# Fitting an antibody to a MutT surface

How can an antibody grip a surface that mixes hydrophobic side chains, charges of both signs and exposed backbone? Nonpolar patches favor cover, while polar groups need partners to replace the water they lose. The target posing this problem is the DNA mismatch repair protein MutT from Deinococcus cellulosilyticus.

Target: MKKANGMILEQPLIQNAAGMVVINAQQQILLQQRASGLWDLPGGHLEPGESLEECAFRETLEETGLQVHAAHLLGVASGKDVYVDTPEGQRIFYVTAIYQAKAFEGELSCSSESKAVGFFPLHSLPDVISPSVKCVLQHLRENGL

Starting antibody Fv: VH: QVQLVQSGAEVKKPGSSVKVSCKASGYTYTDDGAHWVRQAPGQGLEWMGWIELEYGYIQYNEKFKGRVTITADKSTSTAYMELSSLRSEDTAVYYCARDEGKHDYWGQGTTVTVSS VL: DIQMTQSPSSLSASVGDRVTITCKASQNIIKVLAWYQQKPGKAPKSLISSASYLQSGVPSRFSGSGSGTDFTLTISSLQPEDFATYFCQQGFDTPFTFGQGTKVEIK

A model of the two together, with the target as the first chain:
Amino acid sequence: MKKANGMILEQPLIQNAAGMVVINAQQQILLQQRASGLWDLPGGHLEPGESLEECAFRETLEETGLQVHAAHLLGVASGKDVYVDTPEGQRIFYVTAIYQAKAFEGELSCSSESKAVGFFPLHSLPDVISPSVKCVLQHLRENGL
Amino acid sequence: QVQLVQSGAEVKKPGSSVKVSCKASGYTYTDDGAHWVRQAPGQGLEWMGWIELEYGYIQYNEKFKGRVTITADKSTSTAYMELSSLRSEDTAVYYCARDEGKHDYWGQGTTVTVSS
Amino acid sequence: DIQMTQSPSSLSASVGDRVTITCKASQNIIKVLAWYQQKPGKAPKSLISSASYLQSGVPSRFSGSGSGTDFTLTISSLQPEDFATYFCQQGFDTPFTFGQGTKVEIK
């Protein structure tokens, strides 16, 4: 989880976020490794003034170096079990839009906040993937990708 | 600045358990992993396991086959490692380590001596 | 498990020498490799993360390179305070294994 402007929020909050599924022509999915060592989708918090799609594009560029030109909405993760607790005892409920890139370009590069970025064959991922990656993989399998 | 302070040295008998604590201070973020690493006298470093603090995801090195338990208490910024069914070869210095982005931090180490 | 093999196991060098230590992974780990320095009786100290990212407070004589399976730690001009044991560690997938270490001795 990235720092939110360096402030600690005291009340239950709803945080809007967006993530991006990028699959290349070789059927490999783009993942970034968080500081913790967990492999996750590119994505992050919605900033004021941008749409969720713009957030997904921006975060993907910032975290992986790839410029996404078009995407479609895959789904939205939300609900009573979709939250993070901070060490200060604040509960943050997430509403996360997941997009799938239709077109992208650029060279992979890793941000200072991530350990690594890479494309992985869908059948040969690292063992330590986030729950959201697991859910996306299930969705892709069920829909014939 | 992040500091990791571990609990003090312990002398244990074979078959008993040890629980080592690692308290973080100066910490400003929750998006990290708490790792446990040990080093037997004159030996290299051996990764024991970790807890991912955002989702509570846990993984252990299979070498320890259910003898290790890693937990965390977010309200006190403290991670714990418990090693059960101690053997003499478990004599080592036990380190906690945490990372934030491309930076990582290590505790001072906890010496655990297992002898009859 | 991903095996990490360091070379050499030990070396002796003079102050001012260029020292190179290698680490080979048994599979592609992209760039998810860290280097540590450890002096006797002390906790490991982080030098390099992500193959080449120098940690804060680490002298610029230390550098890292490599990707995939082959990685290198270089000390461009060895100093007396650099005698220590150096370890690599992969952070790609669990267990996050270490290399066996390389002991650097000053002549």

All structures and binding effects here are computed estimates that only experiments could confirm. H: and L: mark the antibody's heavy and light chains, each numbered sequentially; target residues have no prefix. Each mutant is compared with the template, the best design so far.

## 1. What does H:D32S do in CDR-H1?

Result: A predicted gain, making this mutant the template. Both side chains only graze S36, so contacts do not explain the improvement. Shedding a charge with no evident target partner may help.

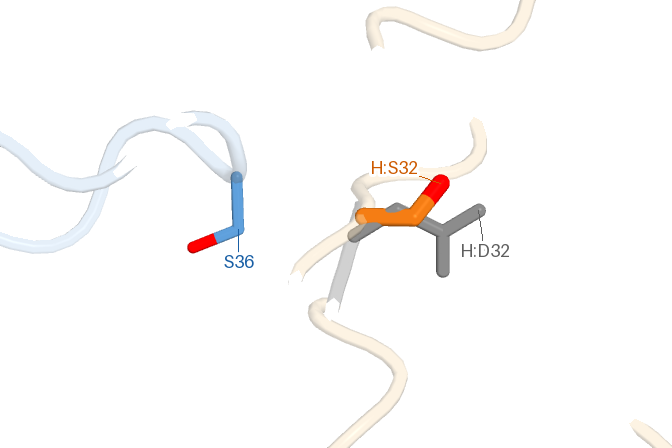
H:D32S beside S36, with the old side chain gray, the new one orange and target residues blue. In every panel, a dashed line is a polar contact in that particular model; the text follows the consensus of the predictions, so the two can differ.

## 2. How does L:D93P affect CDR-L3?

Result: A large predicted loss, with no reliable docked arrangement. Despite the like charge of D127, the aspartate rests against P126 and D127 and hydrogen-bonds to the backbone of D127 and V128. Proline probably disrupts these bonds and constrains the loop.

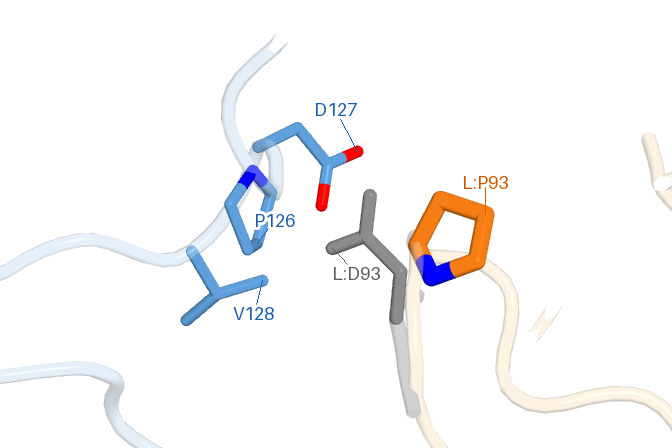
L:D93P near P126, D127 and V128.

## 3. What comes of H:D99T+L:F92D?

Result: The pair is predicted to diminish binding sharply, and its placement is uncertain. CDR-H3 gives up its salt bridge to K115, while CDR-L3 trades a ring touching W39, F120 and P126 for a charge. Either could be responsible.

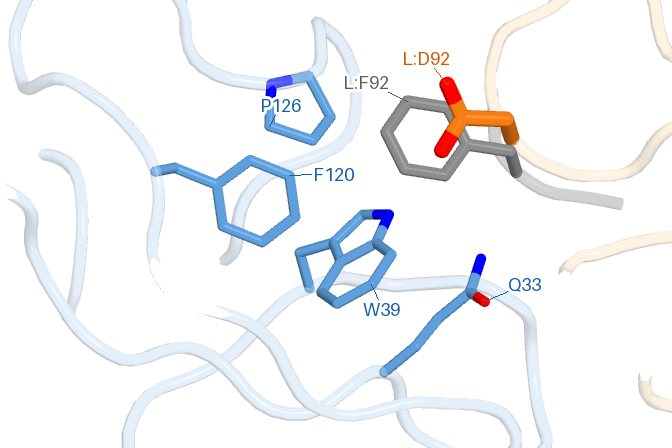
L:F92D overlaid on the template's pose, with Q33, W39, F120 and P126.

## 4. And H:D99P+L:I30E?

Result: Another large predicted loss, again without a dependable pose. The K115 salt bridge is removed, and CDR-L1 gains a charge where isoleucine skims W39, V117 and F120. Both mutants lacking H:D99 fare badly, suggesting it matters, though neither isolates it.

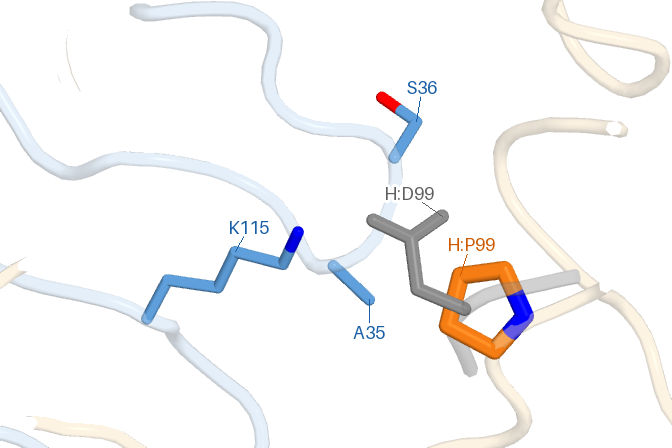
H:D99P overlaid on the template's pose, with A35, S36 and K115.

## 5. What happens with H:G101I+L:F92V?

Result: The pair is predicted to boost binding and becomes the template. In CDR-H3, isoleucine nestles against A35, E113 and S114, plausibly filling space glycine leaves empty. Valine keeps the backbone hydrogen bond to W39 but loses the one to Q33, along with the ring's contacts. L:V32 moves from K115 to W39, and H:Y55 meets P131. Neither swap can take sole credit.

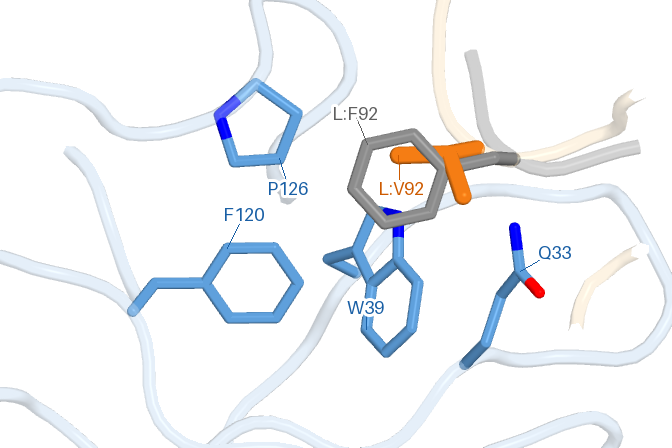
L:F92V among Q33, W39, F120 and P126.

## 6. What does H:E54L change in CDR-H2?

Result: The swap is predicted to be harmless but no improvement, so the template stays. Leucine keeps the V84 contact, while the R34 salt bridge and L:V32's contact with W39 disappear. A better nonpolar match to V84 may offset these losses.

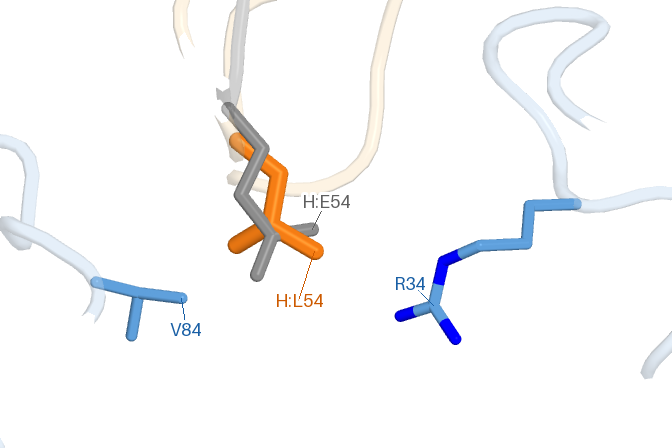
H:E54L beside R34 and V84.

## 7. How does H:E52Q fare?

Result: It is predicted to be very harmful, leaving the docking unresolved. This CDR-H2 glutamate lies against S36 and L38. Glutamine is similar in size, so charge or hydrogen bonding may matter, but the contacts do not show why.

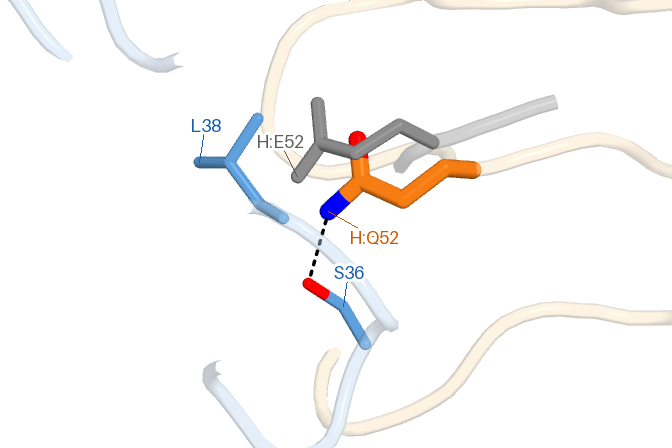
H:E52Q beside S36 and L38.

## 8. What follows from H:G33F?

Result: Predicted binding falls steeply, and no convincing complex emerges. The CDR-H1 glycine just brushes S36. A phenyl ring probably crowds that target loop or the neighboring antibody residues.

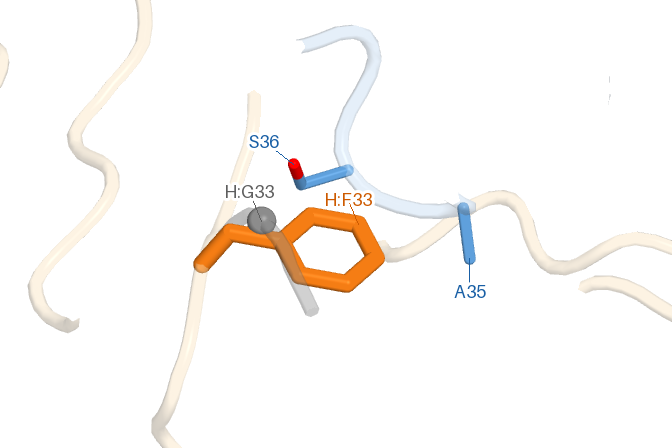
H:G33F near A35 and S36.

## 9. What is the effect of L:S50G in CDR-L2?

Result: A predicted loss. Serine hydrogen-bonds to the K115 backbone, whereas glycine makes no lasting target contact. H:Y55 picks up V84 and L:T94 bonds to D127, but these apparently do not make up for the missing hydroxyl.

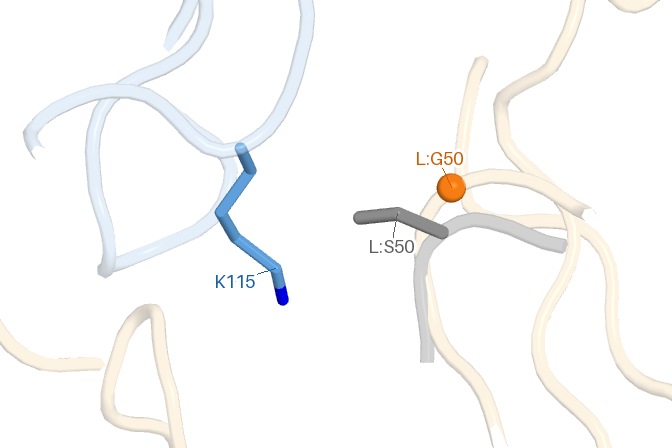
L:S50G beside K115.

## 10. Where does H:Y55R lead?

Result: Predicted binding is essentially unchanged, and the swap is not kept. The CDR-H2 tyrosine covers L38 and P131; arginine leans on V84 instead, and H:E54 loses its bridge to R34. Neither that ring nor that bridge appears indispensable.

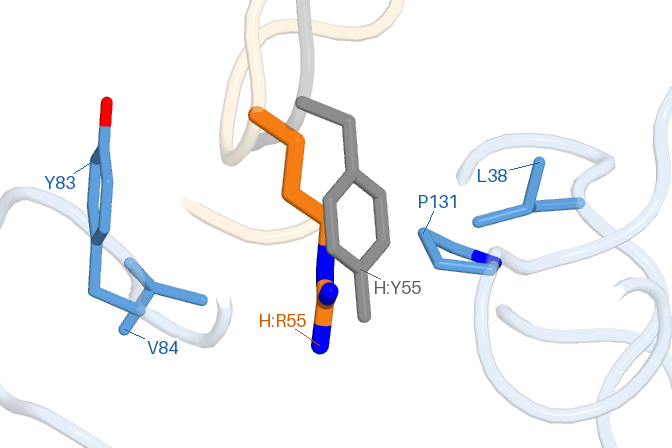
H:Y55R with L38, Y83, V84 and P131.

## 11. What difference does L:I30L make?

Result: The swap is predicted to be neutral, leaving the template in place. Leucine keeps the F120 contact and also reaches W39. Either aliphatic shape seems to suit this aromatic patch.

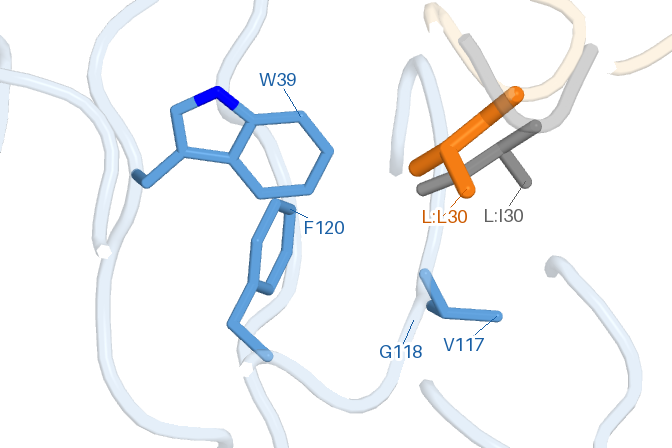
L:I30L near W39, V117, G118 and F120.

## 12. What about H:W50H in CDR-H2?

Result: A large predicted loss, with no trustworthy binding geometry. Tryptophan hydrogen-bonds to the S36 backbone while touching V128. The smaller, more polar histidine probably cannot do both.

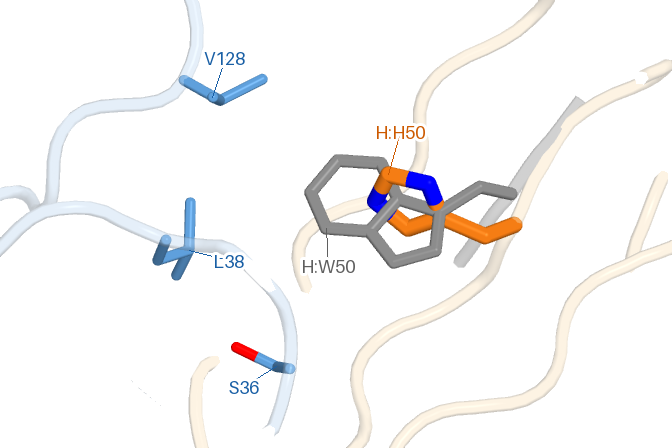
H:W50H overlaid on the template's pose, with S36, L38 and V128.

## 13. How does L:G91D+L:V92F turn out?

Result: This CDR-L3 pair is predicted to diminish binding greatly. Yet the backbone bonds to Q33 and W39 persist, aspartate forms a salt bridge with K115, and phenylalanine regains W39, F120 and P126. The contacts do not explain the loss. Since earlier templates accommodate L:F92, strain or charge burial at L:D91 is a plausible but unproven cause.

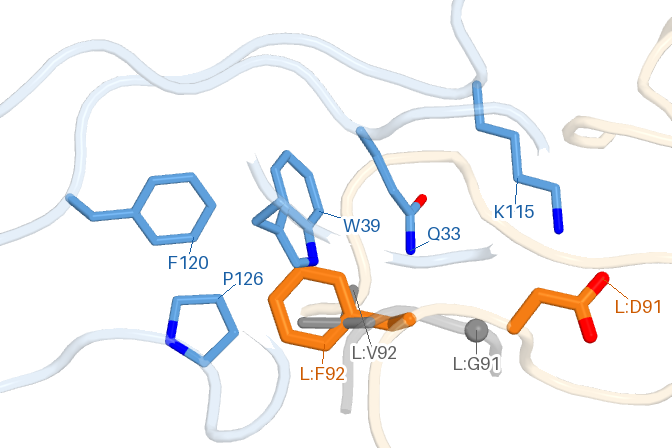
L:G91D+L:V92F with Q33, W39, K115, F120 and P126.

## 14. What does H:W50T+L:D93N bring?

Result: The pair is predicted to be harmful. Threonine touches S36 but loses tryptophan's hydrogen bond and V128 contact. Asparagine keeps the D127 backbone bond without the like charge, but leaves P126. The antibody shifts, gaining contacts at A35 and H45 while breaking the bridge between H:D31 and R34. Losing tryptophan may contribute, as mutant 12 suggests, but the swaps are not separated.

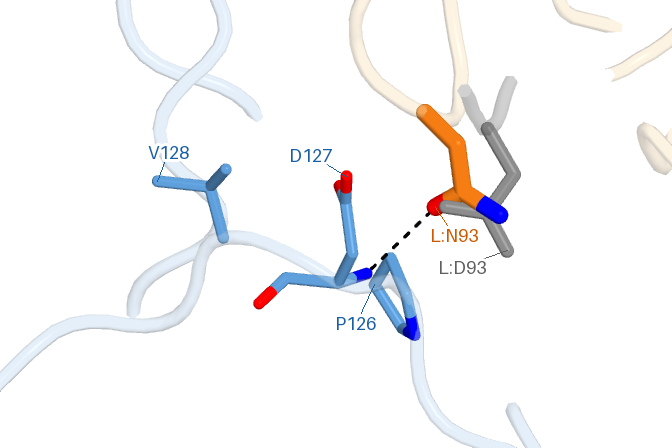
L:D93N beside P126, D127 and V128.

## 15. What happens with H:Y57Q in CDR-H2?

Result: A predicted gain, and the swap is kept. Tyrosine touches L38 and V128 and hydrogen-bonds to the D127 backbone. Glutamine bonds to the I129 backbone instead, and H:E52 loses contact with S36. The flexible amide may fit this exposed backbone better than the ring does.

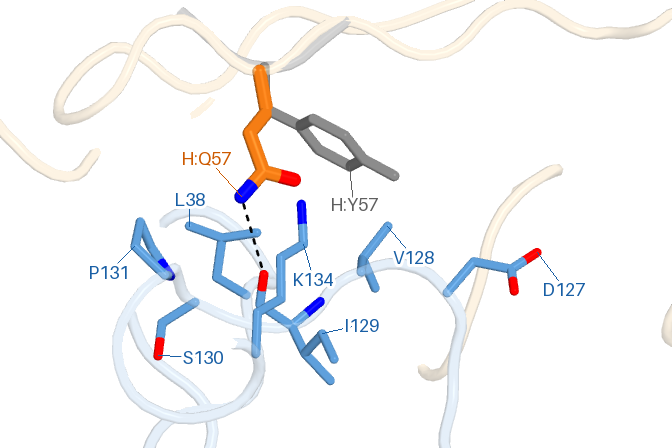
H:Y57Q with L38, D127, V128, I129 and P131.

## What does this target want from a binder?

The best design carries H:D32S+H:G101I+L:F92V+H:Y57Q, a large predicted gain over the start, with a confidently modelled interface.

Final antibody Fv: VH: QVQLVQSGAEVKKPGSSVKVSCKASGYTYTDSGAHWVRQAPGQGLEWMGWIELEYGQIQYNEKFKGRVTITADKSTSTAYMELSSLRSEDTAVYYCARDEIKHDYWGQGTTVTVSS VL: DIQMTQSPSSLSASVGDRVTITCKASQNIIKVLAWYQQKPGKAPKSLISSASYLQSGVPSRFSGSGSGTDFTLTISSLQPEDFATYFCQQGVDTPFTFGQGTKVEIK

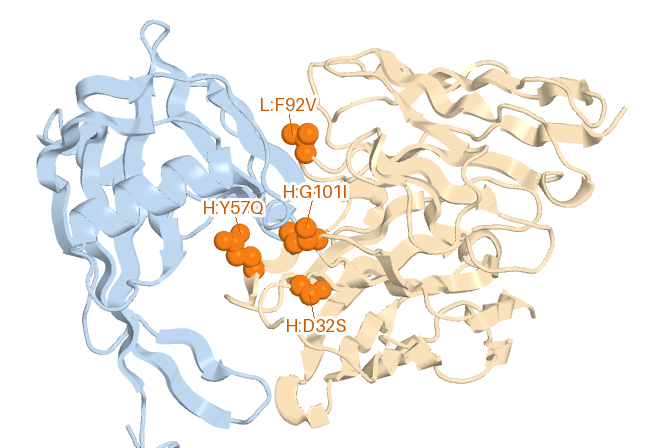
The final complex, with the target pale blue, the binder pale orange and changed side chains as orange spheres.

The predictions favor hydrogen-bond partners for exposed target backbone: H:W50 for S36, L:S50 for K115, L:D93 for D127 and V128, and H:Q57 for I129. They favor nonpolar cover for L38 and V128 from the large ring of H:W50, with glutamate retained at H:E52. The acids H:D31 and H:D99 pair with R34 and K115, though neither is tested alone.

Small residues suit H:S32 and H:G33, and aliphatic H:I101 and L:V92 help as a pair. L:I30 accepts leucine, while H:E54 and H:Y55 each tolerate different chemistry.

The predictions argue against bulk at H:G33, proline at L:D93, shrinking H:W50, neutralizing H:E52 and removing the L:S50 hydroxyl. More tentatively, they discourage new acids at L:I30, L:G91 and L:V92, even where a salt bridge can form.